The target is Mini-ribonuclease 3 from Eubacteriales: MRNWQEMNALTLAYLGDAVYELWVRTHLLELGHEKVKELHKQAISYVRASTQAKVLHALLPDLNEIEQQIVMRGRNSKGGHPKNVDVLTYRHATAFESLIGYWHLSGQNSRMGWAFDQVDRMLLQERQAE

The starting binder is a nanobody, numbered sequentially along its chain: QVQLVESGGGLVQPGGSLRLSCAASGRNSNLDNFFNIAWFRQAPGQGLEAVATIDNFVDKTYYADSVKGRFTISRDNSKNTLYLQMNSLRAEDTAVYYCAANFDVNGKFSYWGQGTLVTVSS

The two are predicted to dock like this:
Amino acid sequence: MRNWQEMNALTLAYLGDAVYELWVRTHLLELGHEKVKELHKQAISYVRASTQAKVLHALLPDLNEIEQQIVMRGRNSKGGHPKNVDVLTYRHATAFESLIGYWHLSGQNSRMGWAFDQVDRMLLQERQAE
Amino acid sequence: QVQLVESGGGLVQPGGSLRLSCAASGRNSNLDNFFNIAWFRQAPGQGLEAVATIDNFVDKTYYADSVKGRFTISRDNSKNTLYLQMNSLRAEDTAVYYCAANFDVNGKFSYWGQGTLVTVSS
Repeated sequence: MRNWQEMNALTLAYLGDAVYELWVRTHLLELGHEKVKELHKQAISYVRASTQAKVLHALLPDLNEIEQQIVMRGRNSKGGHPKNVDVLTYRHATAFESLIGYWHLSGQNSRMGWAFDQVDRMLLQERQAE
Repeated sequence: QVQLVESGGGLVQPGGSLRLSCAASGRNSNLDNFFNIAWFRQAPGQGLEAVATIDNFVDKTYYADSVKGRFTISRDNSKNTLYLQMNSLRAEDTAVYYCAANFDVNGKFSYWGQGTLVTVSS
């Protein structure tokens, strides 16, 4: 049995990026979005580093010790970051993706679903506050 | 598994300086990977007081008002060691000093050293 909590953080984030993108695209179709241009526009809001970082911040109080260890290793990974993104924001987004990768590999679908519910709630709140 | 060991305590005169060290070892003990790392102290007959804390998640450092400008928390990641530089020491700084760390955004510290005694006396 693999101990996924000890896997390299960038590797977890690599997987988590794909898992999260799949959920985002599936979720937007389920919400009724049909035009590709609109789907693309909405998906950008979900996947950008600032959204991922904000969601992670909202999840933090309810993470267990193992999950917080995953977050800190992801945050501290040495991957490069885009020039237009603050370093801290990018590190927190990477940490969020590492957490998703960990949940996916360890079969913790209920934890992942809980986290994904927070994403949608946050983006809805931001649009209402426009 | 995480072990924290303090050193550097001792007897020092008022106005003096002292540097405390906290060596971390064991599995999952890299100082950068704790959510918080901190120095606490406990004076005789008193409760624990957080003296200085590094929040690794947001890269911010906090000090108790009683020590601001006199104490500096720092670390050397190559030695996996946390430091507390204490300058302009006063009698009220006499305490057992503890190194502590956590993986808890809510501030509960799970990993503690054994403590090192600092006595500030003439």

All structures and binding changes here are computed predictions, not laboratory measurements.

Does the double mutation Phe57→Leu + Phe103→Tyr weaken or strengthen the binder's grip?

Result: It greatly weakens the predicted grip. In the starting binder, Phe57 of CDR2 nestles among the target's helical residues Leu56, His57, Leu60, Val71, Met72 and His92, while Phe103 of CDR3 rests on target Glu65 and Gln69. The variant cannot be placed reliably, and this step alone cannot apportion blame.

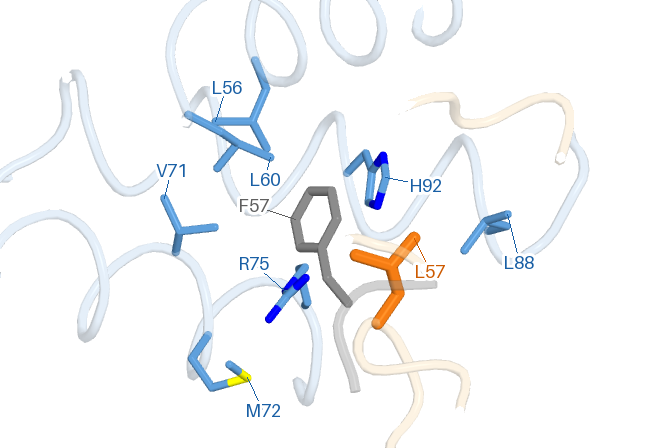
Phe57→Leu, with the old side chain gray, the new one orange and target residues, including Leu60, Met72 and His92, blue. Each close-up shows one of several predicted models, with close polar atoms joined by dashes; the text counts only contacts that most of the models share.

How does Asn30→Asp + Asp32→Glu alter the interaction?

Result: The modelled interaction is enhanced, making this the running best. In CDR1, position 30 still has no lasting partner, and position 32 keeps its backbone hydrogen bond to target Asn76. The contacts leave the gain unexplained.

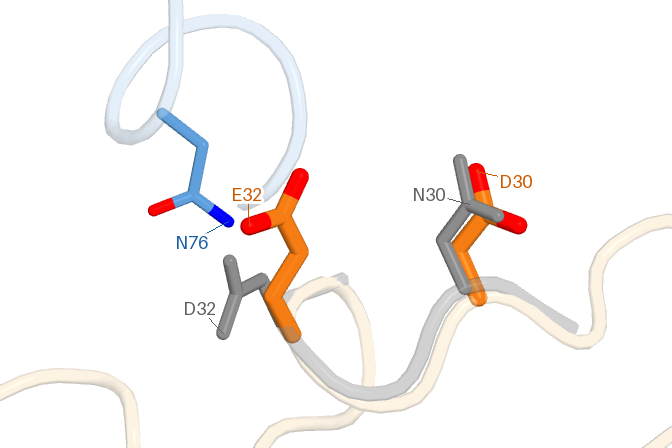
Asn30→Asp + Asp32→Glu, with target Asn76.

What impact does Phe103→Arg have on binding strength?

Result: Predicted strength decreases. Arginine stays against target Gln69 and adds a backbone hydrogen bond to Gln68, and binder Val105 now reaches target Pro61. However, the packing against target Glu65 disappears, suggesting that a flat ring suits this surface better than a flexible, charged chain.

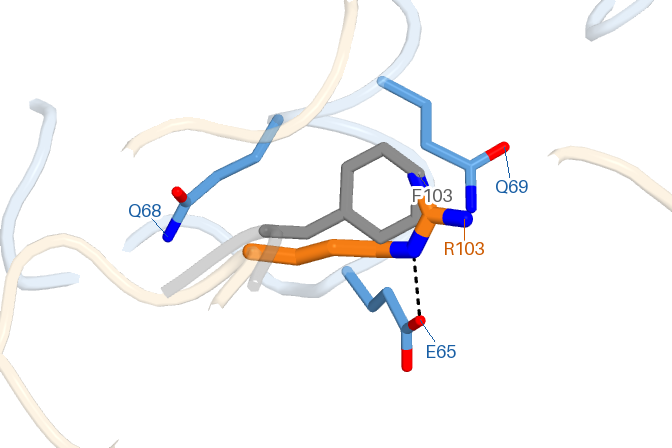
Phe103→Arg, with target Glu65, Gln68 and Gln69.

What happens to affinity with Asn56→Gln + Asp59→Gln + Tyr111→Asn?

Result: Predicted affinity falls sharply. Beforehand, CDR2 holds target Arg75 through a backbone hydrogen bond from Asn56 and a salt bridge from Asp59, while Tyr111 of CDR3 hydrogen-bonds to target Glu65. Afterwards, no dependable pose emerges. The lost charge pair is one plausible cause.

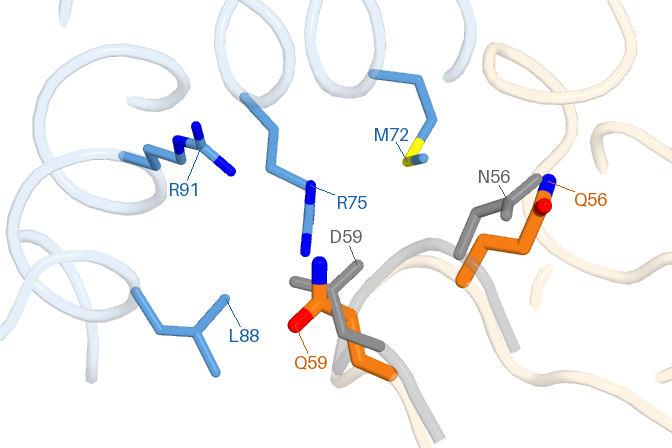
Asn56→Gln + Asp59→Gln, with target Met72, Arg75, Leu88 and Arg91.

What consequence does Asp59→Arg have for binding?

Result: Computed binding becomes much weaker, and the binder's placement turns uncertain. The mutation puts a positive charge where a negative one paired with target Arg75, probably exchanging attraction for repulsion.

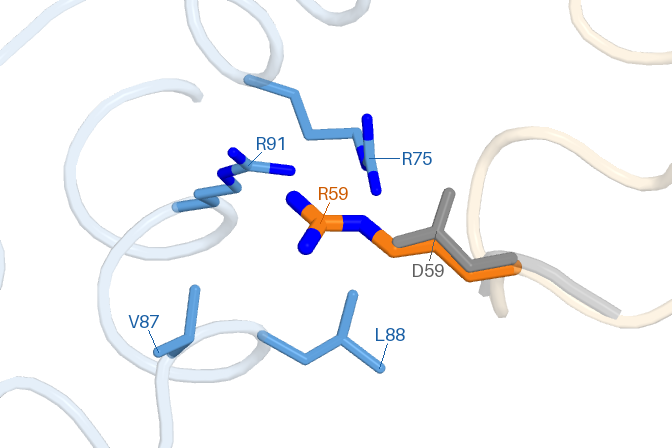
Asp59→Arg overlaid on the earlier pose, with target Arg75 and Arg91.

Is Val58→Leu good or bad for binding?

Result: Good, by prediction, and it joins the running best. Valine at this CDR2 position grazes target Leu88; the longer leucine also brushes His92. That extra reach may help, although both contacts are faint.

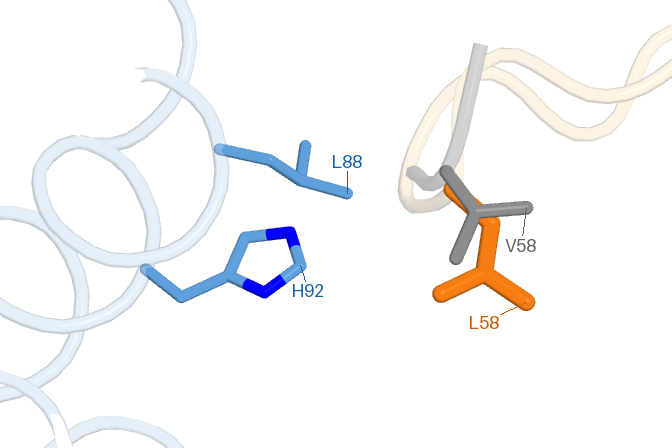
Val58→Leu, with target Leu88 and His92.

Does Asn33→Phe + Phe57→Met + Tyr111→Phe loosen or tighten the grip?

Result: The predicted grip loosens severely, leaving no trustworthy pose. Phenylalanine side chains cannot reproduce the hydrogen bonds from Asn33 in CDR1 to target Asn76 or from Tyr111 to target Glu65, and methionine lacks Phe57's broad ring. Any of these losses could contribute.

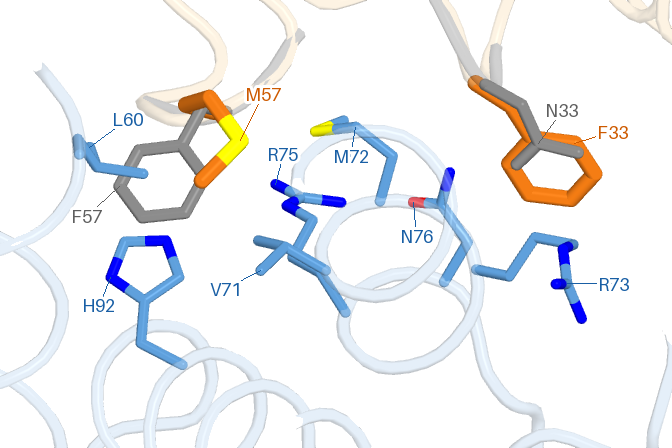
Asn33→Phe + Phe57→Met overlaid on the earlier pose, with target Met72, Asn76 and His92.

How does the interaction respond to Leu58→Phe + Phe103→Tyr?

Result: The modelled interaction is diminished. Where leucine only brushed the surface, Phe58 lies against target His57 and His92. Tyr103 retains the old ring's contacts and adds packing and a backbone hydrogen bond with target Gln68. Added contacts evidently do not guarantee improvement, and these do not explain the decline.

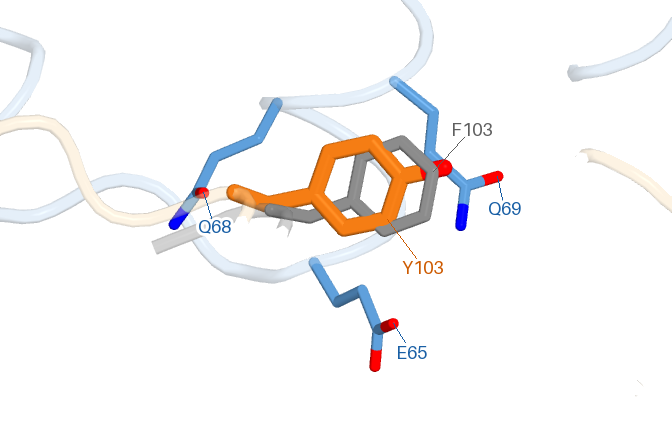
Phe103→Tyr, with target Glu65, Gln68 and Gln69.

How does Phe35→Leu + Asn106→Ser + Tyr111→Glu affect binding strength?

Result: Computed strength decreases. Phe35 of CDR1 spans target Leu60 and Met72, whereas the smaller leucine reaches only Met72. In CDR3, position 106 loses a glancing contact with target Pro61, and position 111 loses its hydrogen bond to target Glu65, which another glutamate might repel. Their separate costs are unknown.

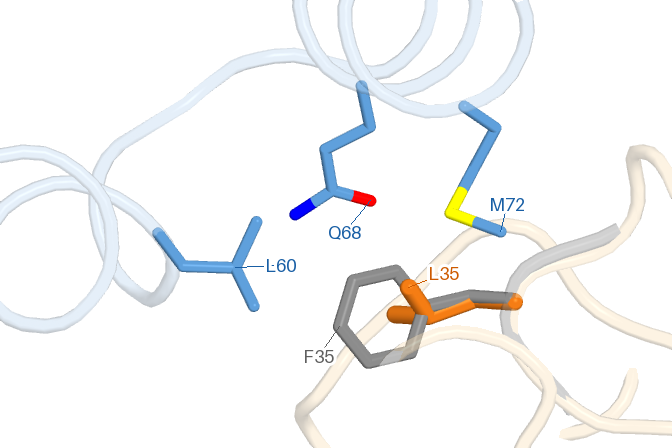
Phe35→Leu, with target Leu60, Gln68 and Met72.

Where does affinity go with Leu58→Val + Phe103→Tyr + Asp104→Ile?

Result: Predicted affinity falls. Target Gln68, which Asp104 of CDR3 only skims in the running best, gains packing from Tyr103 and a backbone hydrogen bond from Ile104. Yet binder position 58 no longer reaches target His92, and binder Val105 comes off target Leu60. Those losses may outweigh the gains.

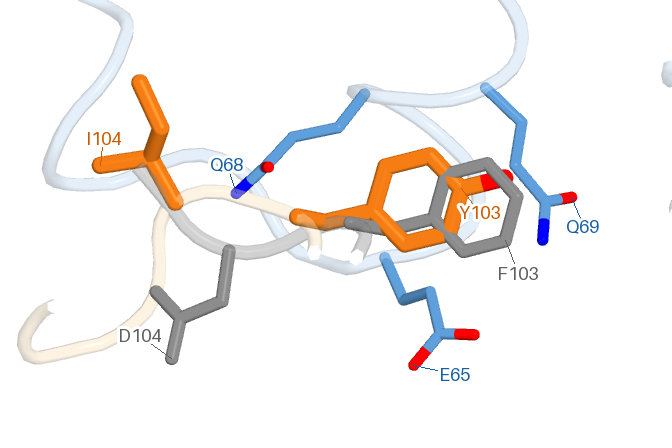
Phe103→Tyr + Asp104→Ile, with target Glu65, Gln68 and Gln69.

What does Glu32→Asp do to binding?

Result: Predicted binding becomes far weaker. Both residues are acidic and make the backbone hydrogen bond to target Asn76, so the contacts offer no reason. Still, this step isolates part of an earlier pair: with Asp30 present, the longer glutamate matters.

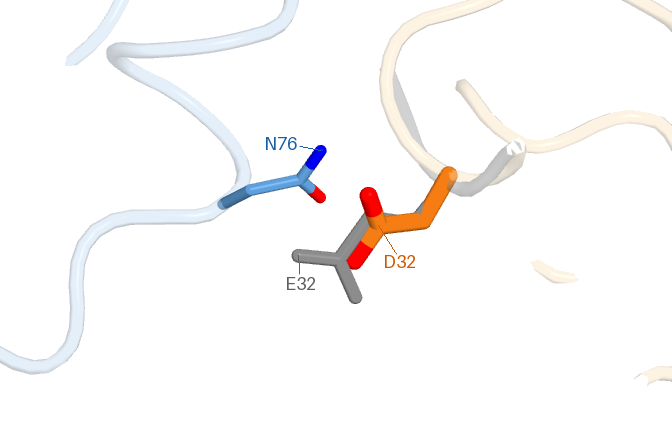
Glu32→Asp, with target Asn76.

Good or bad for binding: Phe57→Leu on its own?

Result: Very bad, as modelled, with no reliable placement on the target. Phe57 occupies the largely hydrophobic patch around target Leu60, Val71 and Met72 and makes backbone hydrogen bonds to Arg75 and His92. Leucine is hydrophobic too, so the ring's size and shape appear to be what count.

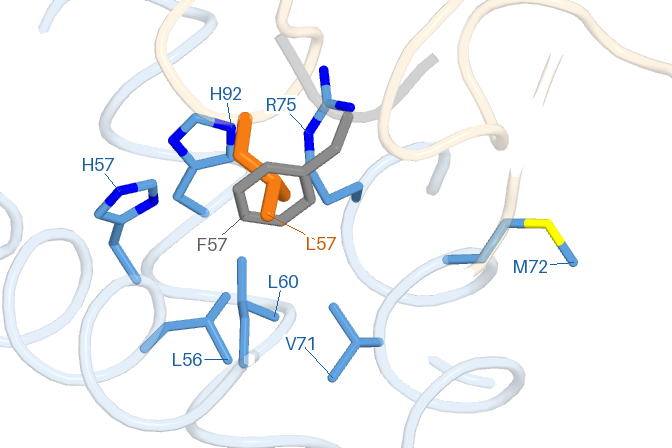
Phe57→Leu, with target Leu60, Val71, Met72, Arg75 and His92.

Does Arg27→Lys + Glu32→Leu strengthen or weaken the grip?

Result: It weakens the computed grip considerably. In CDR1, Lys27 preserves arginine's salt bridge to target Glu6, and Leu32 preserves the backbone bond to target Asn76. Elsewhere, binder Phe57 loses contact with target Val71. That hardly explains so large a drop, though the outcome fits a preference for Glu32.

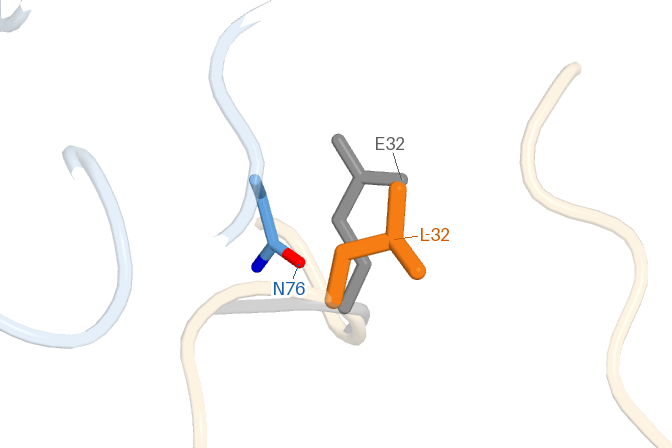
Glu32→Leu, with target Asn76.

How does Asn33→Asp + Phe103→Tyr change the interaction?

Result: The predicted interaction is diminished. Position 33 still hydrogen-bonds to target Asn76, and Tyr103 again adds contact with target Gln68. Another negative charge near binder Asp30 and Glu32 could be unfavorable, but the contacts reveal no cause.

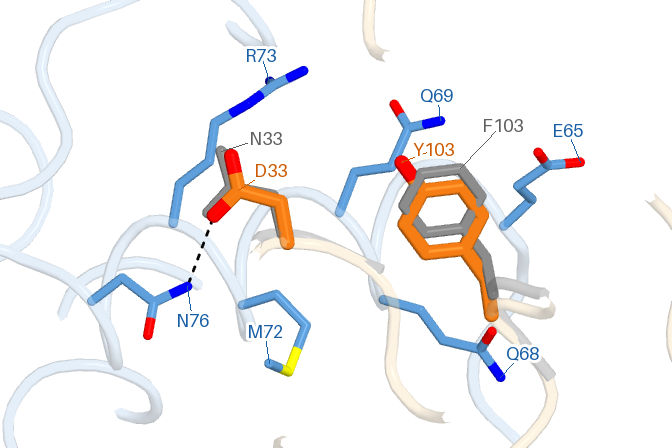
Asn33→Asp + Phe103→Tyr, with target Glu65, Gln68, Gln69 and Asn76.

What is the impact of Leu58→Glu on binding strength?

Result: Modelled strength decreases. Glutamate trades leucine's light contacts with target Leu88 and His92 for a hydrogen bond to target His57. Perhaps that bond does not repay the cost of drawing a charged group away from water.

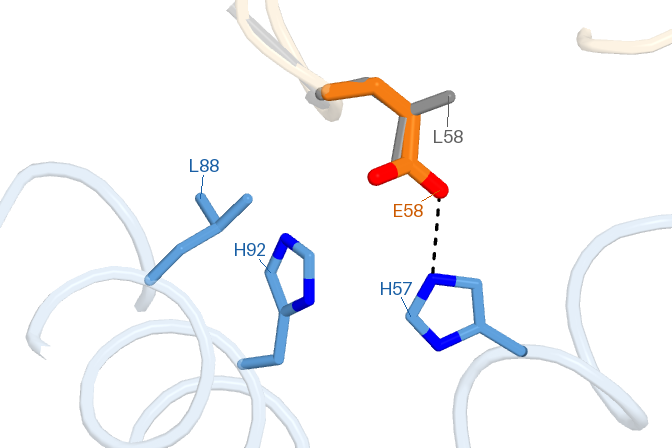
Leu58→Glu, with target His57, Leu88 and His92.

What happens to affinity when Phe57→Asn + Leu58→Trp is introduced?

Result: Expected affinity falls steeply, and no convincing pose remains. Small, polar asparagine seems a poor match for the hydrophobic patch Phe57 fills. Tryptophan also adds bulk where leucine grazed target Leu88 and His92, but its effect cannot be separated.

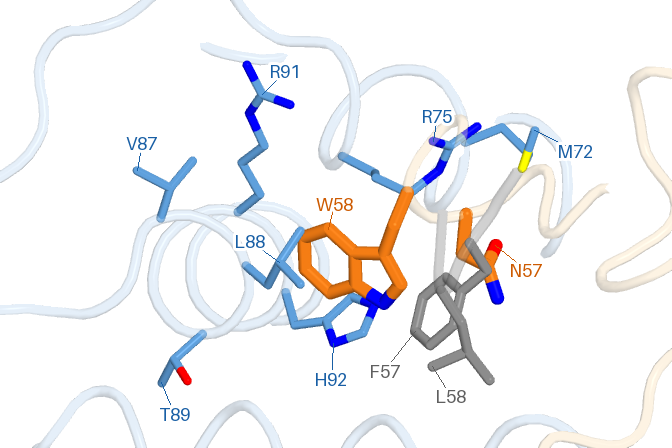
Phe57→Asn + Leu58→Trp, with target Met72, Arg75, Leu88 and His92.

What follows for binding from Val105→Phe?

Result: Computed binding becomes weaker. This CDR3 position keeps its packing against target Leu60 and its backbone hydrogen bond to Gln68, and now also meets Pro61. No lost contact accounts for the decline; the ring may simply be too bulky.

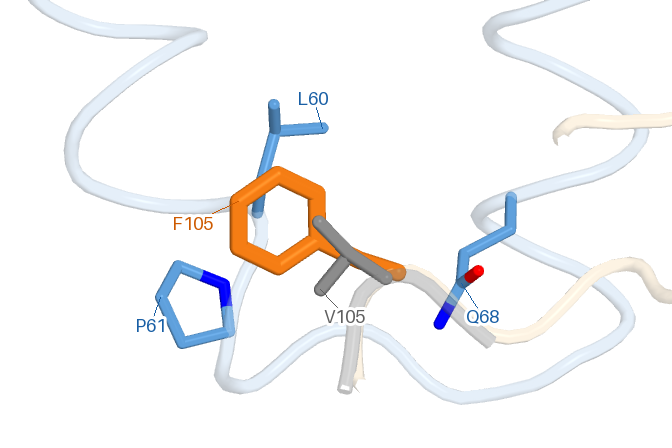
Val105→Phe, with target Leu60, Pro61 and Gln68.

Is Leu58→Phe + Phe103→Tyr + Asp104→Met good or bad for binding?

Result: Good, according to the prediction, and this becomes the running best. Phe58 again settles against target His57 and His92, and Tyr103 against target Glu65, Gln68 and Gln69. Met104 turns aspartate's faint contact with target Gln68 into a backbone hydrogen bond. Without Met104 the same pair lost ground, so methionine makes the difference in this combination. The bond alone is an unlikely explanation, since Ile104 also formed it in a losing variant.

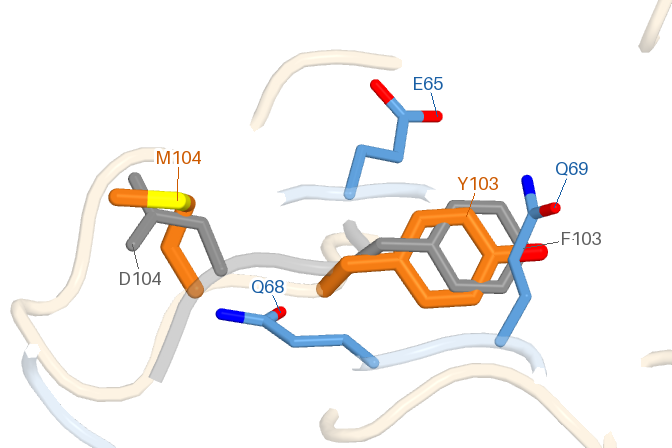
Phe103→Tyr + Asp104→Met, with target Glu65, Gln68 and Gln69.

The overall best design carries Asn30→Asp + Asp32→Glu + Val58→Phe + Phe103→Tyr + Asp104→Met. It is predicted to bind far better than the starting nanobody, with moderate confidence in the modelled interface.

Its sequence is: QVQLVESGGGLVQPGGSLRLSCAASGRNSDLENFFNIAWFRQAPGQGLEAVATIDNFFDKTYYADSVKGRFTISRDNSKNTLYLQMNSLRAEDTAVYYCAANYMVNGKFSYWGQGTLVTVSS

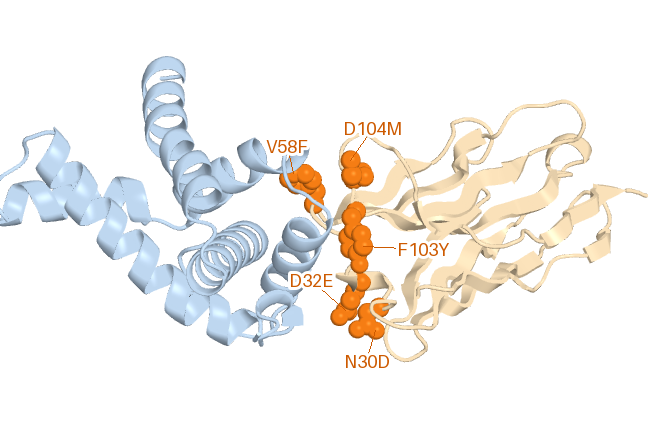
The whole final complex, with the target pale blue, the binder pale orange and side chains that differ from the start as orange spheres.

What, then, does this target want from a binder? In CDR2, the predictions favor phenylalanine at 57 for the hydrophobic patch and a negative charge at 59 for target Arg75. In CDR1, they favor glutamate over aspartate at 32. The best design also retains Arg27 for target Glu6, Asn33 for target Asn76, Phe35 for target Leu60 and Met72, and, in CDR3, Tyr111 for target Glu65, although none of these is tested alone.

Elsewhere in CDR3, the predictions favor an aromatic ring at 103 and compact valine at 105, with Tyr103 and CDR2's Phe58 paying off only alongside Met104 among the variants tried. They argue against removing the binder's ring at 57, placing arginine at 59 or 103, putting glutamate at 58, or enlarging 105 to phenylalanine.